A minibinder against a PLAT domain-containing protein from Aquimarina

A phenylalanine stands out at this site, an aromatic ring on one of the target's strands that meets side chains from both helices of a 77-residue minibinder. The target is a PLAT domain-containing protein from Aquimarina, and the sequence shown may be a single domain of it.

Target sequence: MKFKFTITLSLLLFIGCTKSDDSGIIIEPAGAAEYSITNQSDLDLEVVFTLNGQLNNQPDQSKIIKSKTSTIVFNDGAFGFNPFPSYTFNQIKFYETPKEENNLLLTISTVSDDDWTIIGREDFETGYGLTKFEFTITQESFE

Starting binder: RVPHYEFEFDFEGQRVVVELVVVDDDDDEEEEAELEAAYSALAREVKEEFPGHPALVRQIQRKLFEIYFYLRRRRRR

Modelled complex:
Amino acid sequence: MKFKFTITLSLLLFIGCTKSDDSGIIIEPAGAAEYSITNQSDLDLEVVFTLNGQLNNQPDQSKIIKSKTSTIVFNDGAFGFNPFPSYTFNQIKFYETPKEENNLLLTISTVSDDDWTIIGREDFETGYGLTKFEFTITQESFE
Amino acid sequence: RVPHYEFEFDFEGQRVVVELVVVDDDDDEEEEAELEAAYSALAREVKEEFPGHPALVRQIQRKLFEIYFYLRRRRRR
Repeated sequence: MKFKFTITLSLLLFIGCTKSDDSGIIIEPAGAAEYSITNQSDLDLEVVFTLNGQLNNQPDQSKIIKSKTSTIVFNDGAFGFNPFPSYTFNQIKFYETPKEENNLLLTISTVSDDDWTIIGREDFETGYGLTKFEFTITQESFE
Repeated sequence: RVPHYEFEFDFEGQRVVVELVVVDDDDDEEEEAELEAAYSALAREVKEEFPGHPALVRQIQRKLFEIYFYLRRRRRR
């Protein structure tokens, strides 16, 4: 392919220009989400996931979660709402380590918010704060 | 003095480059609300620039949020 087209978006951000009485009401407050997966199985797992809004040619993301441990797998953020699991994740797959097609144990193709537990919150001075979500996978999950 | 961030995405066979230039007042500490409002406005501007491309918009907005969140935490220390 002889041509590459480059689209350049230049954003100019002015901070501290607004007088305090002229500061607008924040109409799109910031919200953060922290997603953990707790592995209660006897297996060492590799979790592989895709995000909603992920570009088609982006590689999948993965994390190793050893047996009986918990790992933060992703941190998401948005302006205007708190992110939640079905907003963030498109698909989640669990492999027994090492990751190979024959080691695929579970595919979650429809992420349900009811399957996640809120395990913590952190308030910030402004915005919606941070919500900490946990998904627990067990040996029974693979049956 | 003039922070400069650059992100690059491969989108539909095109190279999309987002350059963020932050003009910061000397001597003034930005409040958390000012930082949030500024980056919220940038996130909206990105959506307006690429209205037919929600996946690209979301990826750029995630990067903007990462910078916002990093800067917010550093300012409190």

That phenylalanine is target F79. The binder's second strand pairs with a largely hydrophobic target strand, from F5 to I15. Its first helix lies against that strand and reaches target A30 and T126, while its second runs past target L55, D76 and F124.

All structures and outcomes here express how a structure prediction model sees the interface, and none comes from the laboratory. Each step makes substitutions in the running best binder and is judged against it.

The first step, A33->M + F69->G, is expected to reduce affinity greatly. In the first helix, methionine turns a glancing contact with target T126 into a closer fit. In the second, glycine removes the ring that rests against target F124. Lost aromatic packing and glycine's poor helix propensity plausibly outweigh the gain, though the two substitutions are not separated.

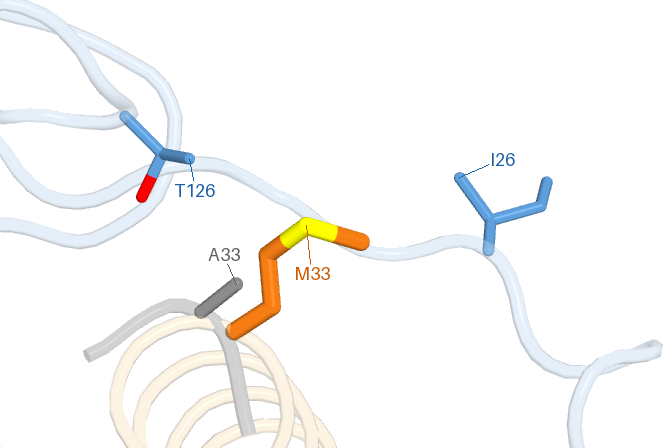
A33->M near target I26 and T126, with the old side chain gray, the new one orange and target residues blue. These views use one predicted model apiece and draw its polar contacts as dashes; the text counts only contacts that most of the models share.

With Y39->D + R62->K, computed binding goes down sharply, and the model cannot place the binder with confidence. In the running best, Y39 on the first helix lies between target L13 and F79, an unwelcoming place for a carboxylate. R62 on the second helix touches target L51, hydrogen bonds to the backbone of N52 and forms a salt bridge with D76. Lysine keeps the charge but lacks arginine's broad fan of donors. Either substitution could be responsible.

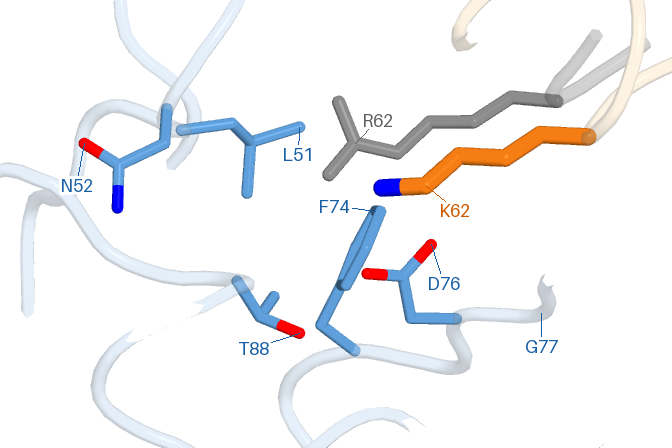
R62->K among target L51, N52 and D76, with the variant laid onto the earlier design's pose.

Y39->F + E49->R + F69->Y is predicted to be beneficial and becomes the running best. Each position keeps its target partners: L13 and F79 for the ring at 39, L9 for the side chain at 49, and F124 for the ring at 69. Dropping a hydroxyl may suit the nonpolar surroundings of position 39, and binder Q59 gains contact with target Q58. With the contacts so similar, no one substitution can take the credit.

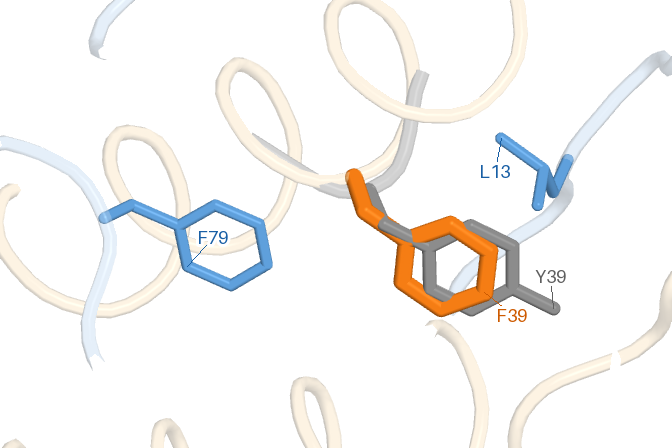
Y39->F beside target L13 and F79.

Computed binding holds level with E34->K + R44->K, so neither is kept. Both lie in the first helix. Position 34 only grazes target T18 before and after the charge reversal, and position 44 gives up its contact with target I26. These appear to be tolerant positions at the rim.

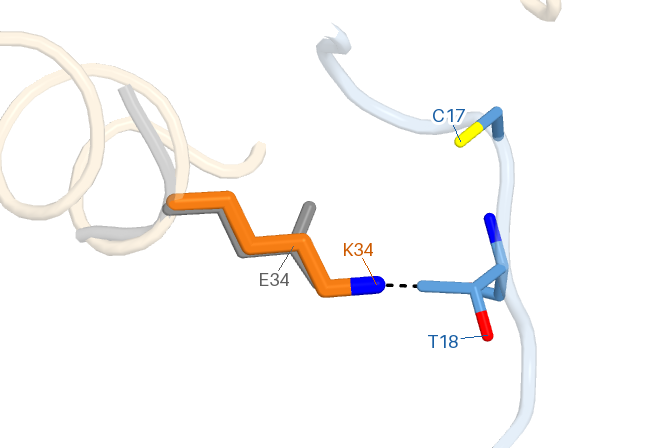
E34->K near target C17 and T18.

The next step, F11->V + D28->E + L71->F, is predicted to be neutral and is not adopted. Valine in the first strand scarcely reaches target L55, which the phenylalanine covers, while the new ring at 71 in the second helix finds target I15. Loop position 28 has no lasting partner with either acid. The loss and gain may cancel, or both may be minor.

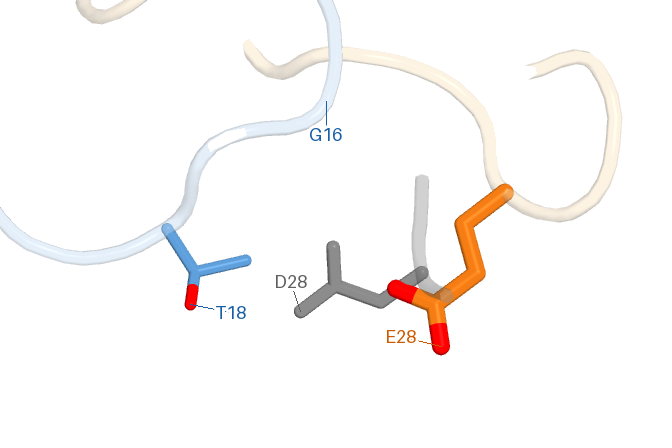
D28->E near target G16 and T18.

V23->I + L56->Y + R62->N is predicted to be strongly deleterious. Isoleucine preserves the strand pairing and adds contact with target L12, and tyrosine at 56 settles against target L55. Asparagine at 62, however, is short and uncharged, and merely brushes target D76 and G77. The loss of arginine's network is the likeliest cause, although binder D10 also lets go of target N57.

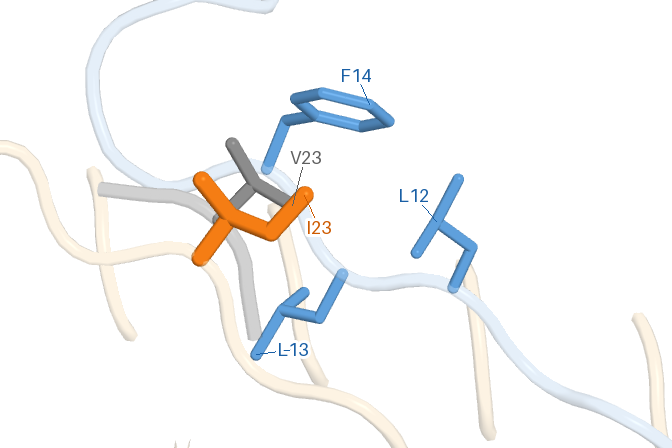
V23->I alongside target L12, L13 and F14.

For V16->T + L35->F + L71->N, computed binding goes down. Threonine in the second strand loses a faint contact with target I7, and phenylalanine in the first helix fails to keep leucine's contact with target I15. Position 71 has no consistent partner as leucine or asparagine. Thinner hydrophobic cover along the target strand may account for the decline.

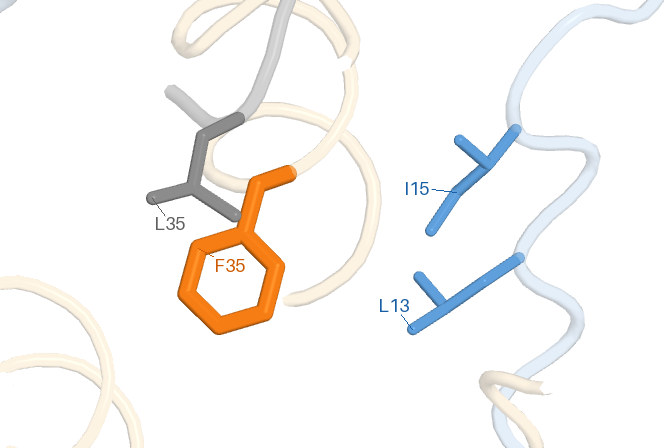
L35->F near target L13 and I15.

V22->W + D28->N + Y69->L is expected to reduce affinity. The binder shifts on the target. In the pairing strand, valine fits against target L13 and I15, whereas the bulky tryptophan meets L11, and the backbone pairing of binder R15 with target I7 is lost. Asparagine at 28 picks up target I15, but leucine at 69 hardly reaches target F124. Both crowding at the strand and the missing ring could contribute.

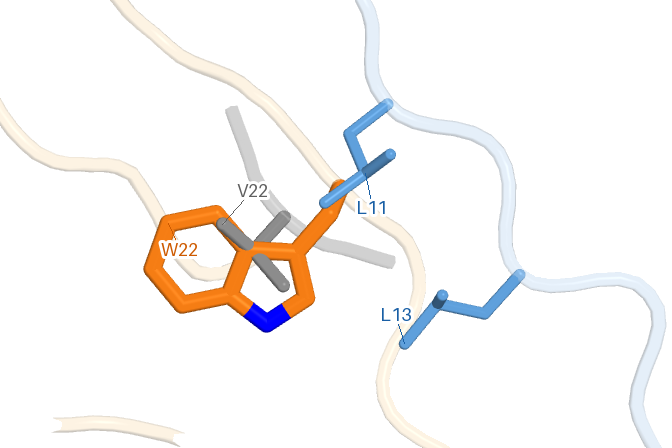
V22->W near target L11 and L13, with the old binder laid onto the new pose.

E30->V + Q61->E is expected to enhance affinity, and both substitutions join the running best. In the loop before the first helix, valine makes a nonpolar contact with target I15, which glutamate only skims. In the second helix, E61 lies against target F79 and hydrogen bonds to its backbone, where glutamine makes little contact. A carboxylate is a good acceptor for a backbone NH. Binder R75 also gains a salt bridge with target E125, so the benefit may have several sources.

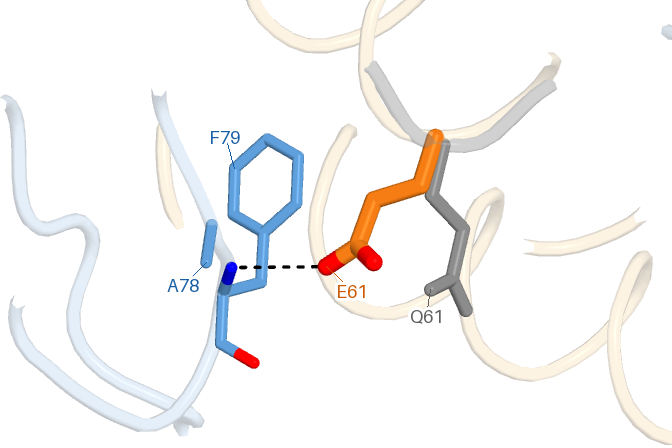
Q61->E beside target A78 and F79.

Computed binding goes down steeply with L20->I + F39->I + Q59->E. The isoleucines keep their target partners, L11 for position 20 and L13 and F79 for position 39, but a branched side chain may fill the latter space less well than a flat ring. In the second helix, Q59 hydrogen bonds to target Q58 and the backbone of G53. Glutamate, which cannot donate as an amide does, trades these for a bond to the backbone of target L55. The contacts do not fully explain so large a drop.

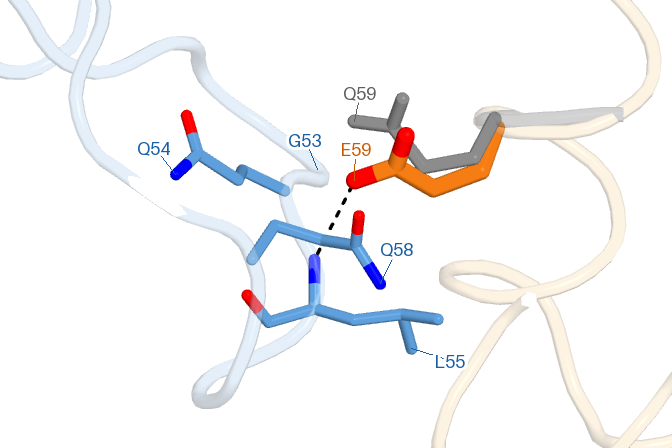
Q59->E among target G53, L55 and Q58.

D25->M + A38->F + R72->F is predicted to be deleterious. Methionine in the loop gains no real hold on target I15, and the new rings at 38 and 72 meet the same target residues as before, L13 and F124. Nearby, binder L42 loses target L13, and binder E32 and E36 lose contacts with target T126. The added bulk at 38 may be displacing the first helix.

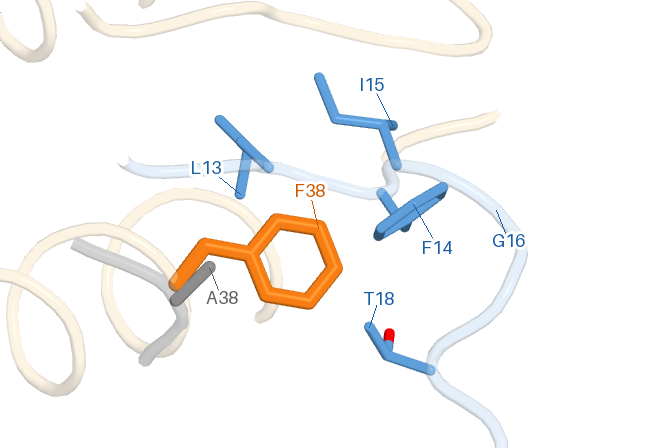
A38->F facing the target strand around L13 and I15.

A large loss of affinity is predicted for V30->M + R62->Y + Y68->L. Methionine retains the contact with target I15. Tyrosine at 62 finds target F74, D76 and the backbone of N75, but gives up the salt bridge and the links to L51 and N52. Leucine at 68 in the second helix keeps target F79 and loses A30. The new contacts at 62 seem a poor exchange for arginine's, though the smaller side chain at 68 may share the blame.

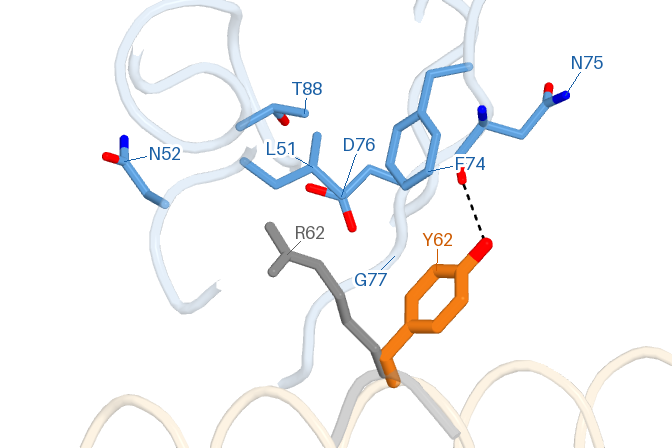
R62->Y among target N52, F74, N75 and D76.

Q14->R + L71->F leaves computed binding essentially unchanged, and the running best stands. Arginine at the start of the pairing strand leans on target F5, which glutamine only skirts, and phenylalanine at 71 again reaches target I15. Extra contact at these margins appears to add little.

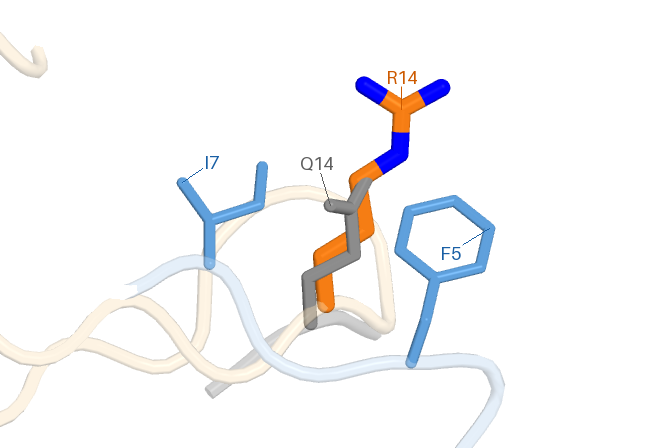
Q14->R near target F5 and I7.

With E45->S + R62->E, computed binding goes down. Serine in the first helix forfeits only a light touch on target L11. Glutamate at 62 puts a negative charge beside target D76 in place of the salt bridge, and binder R58 and E61 lose their hydrogen bonds to the target backbone at G77 and F79. Repulsion is a reasonable inference, but since the other replacements of R62 accompany larger losses, charge is probably only part of what arginine supplies.

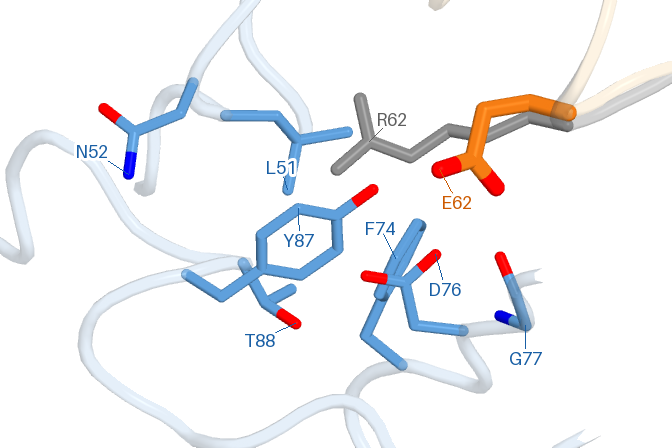
R62->E near target N52, D76 and G77.

V17->N + E45->S is predicted to be neutral and is not carried forward. Position 17 pairs with target I7 and L9 through backbone hydrogen bonds, which asparagine preserves. Serine at 45 again stays clear of the target. Its apparent harmlessness here points to R62->E as the source of the previous step's loss.

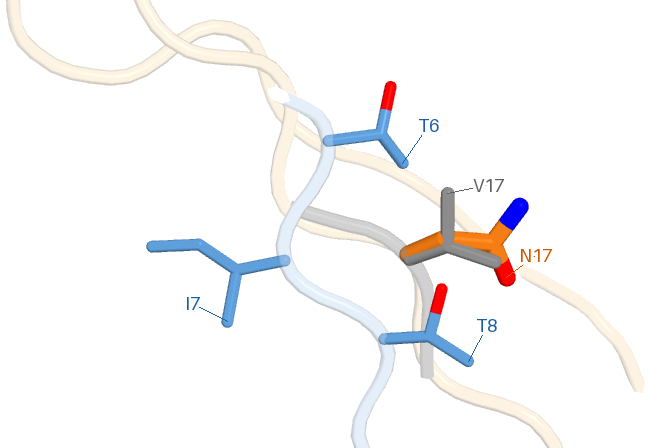
V17->N opposite target T6, I7 and T8.

E32->Q + L35->N + Y68->L is expected to reduce affinity. At the start of the first helix, glutamine relieves the like-charge pairing with target E125 but loses glutamate's hydrogen bonds to the backbone of E125 and T126. Position 35 remains at the fringe of target I15, and leucine at 68 falls short of target A30 and F79. Binder V22 and V30 also lose target I15. Any electrostatic relief seems too small to repay these losses.

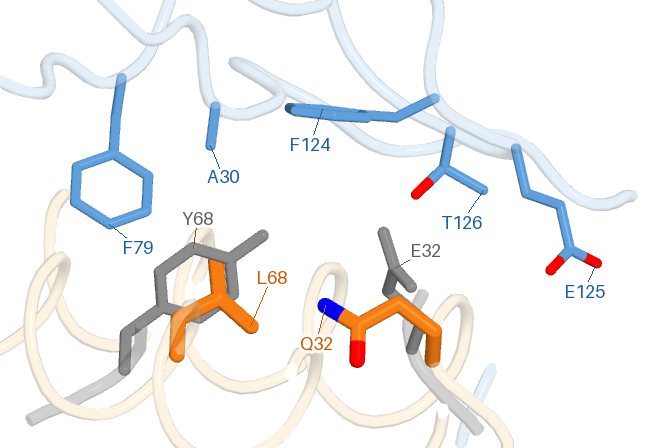
E32->Q + Y68->L near target A30, F79, E125 and T126.

E36->W + R58->A + E61->K is predicted to be severely deleterious, and no reliable bound arrangement emerges. In the running best, E36 on the first helix hydrogen bonds to target T126 and the backbone of A30 and G127. On the second helix, R58 forms a salt bridge with target D76 and hydrogen bonds to G77 and Y87, while E61 holds the backbone of target F79. None of the replacements offers the same polar chemistry, and their separate costs cannot be resolved.

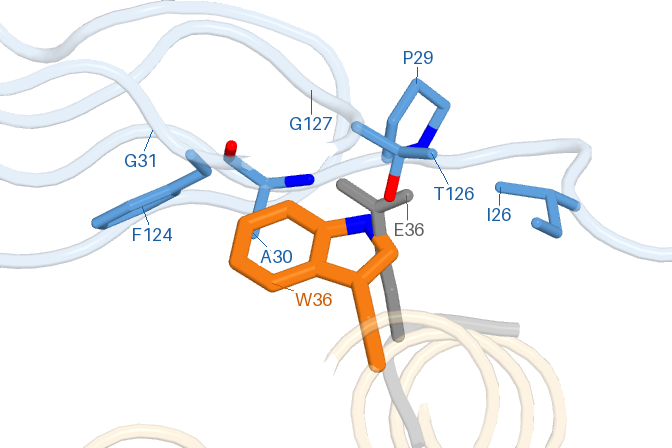
E36->W among target P29, A30, T126 and G127.

The best design overall carries Y39->F + E49->R + F69->Y together with E30->V + Q61->E. It is predicted to bind better than the starting binder, with a confidently modelled interface.

Final binder: RVPHYEFEFDFEGQRVVVELVVVDDDDDEVEEAELEAAFSALAREVKERFPGHPALVRQIERKLFEIYYYLRRRRRR

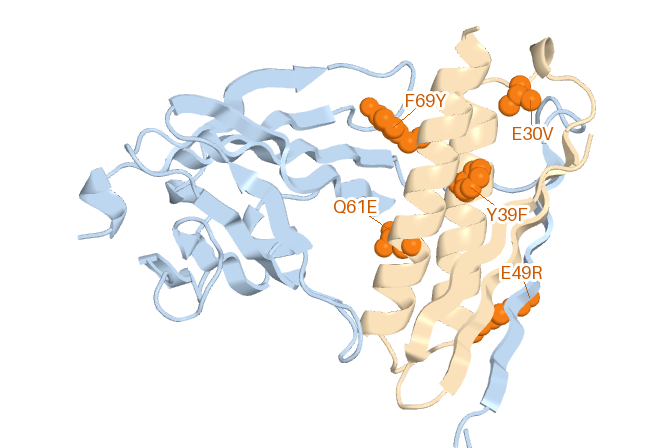
The final complex, with the target pale blue, the binder pale orange and the side chains that differ from the start as orange spheres.

The predictions favor a binder that pairs its backbone, from R15 to V23, with the target strand from F5 to I15, and covers target L11, L13 and I15 with moderate nonpolar side chains such as L20, V22, V30 and L42. They favor aromatic rings around target F79, at binder positions 39, 65 and 68, and another at 69 against target F124, although position 65 is never varied.

Among the polar contacts, arginine at binder position 62 has the best support, bridging target D76 and the backbone of N52, with R58 alongside. The predictions also favor glutamates at binder positions 32, 36 and 61 to meet the target backbone, and glutamine at 59 for target G53 and Q58. Binder positions 14, 17, 34, 44, 45 and 71 look more forgiving. Because substitutions come in groups, these preferences are inferences, but the predictions advise against replacing R62, exchanging the rings at 39, 68 and 69 for nonaromatic residues, or forcing bulky rings into positions 22 and 38.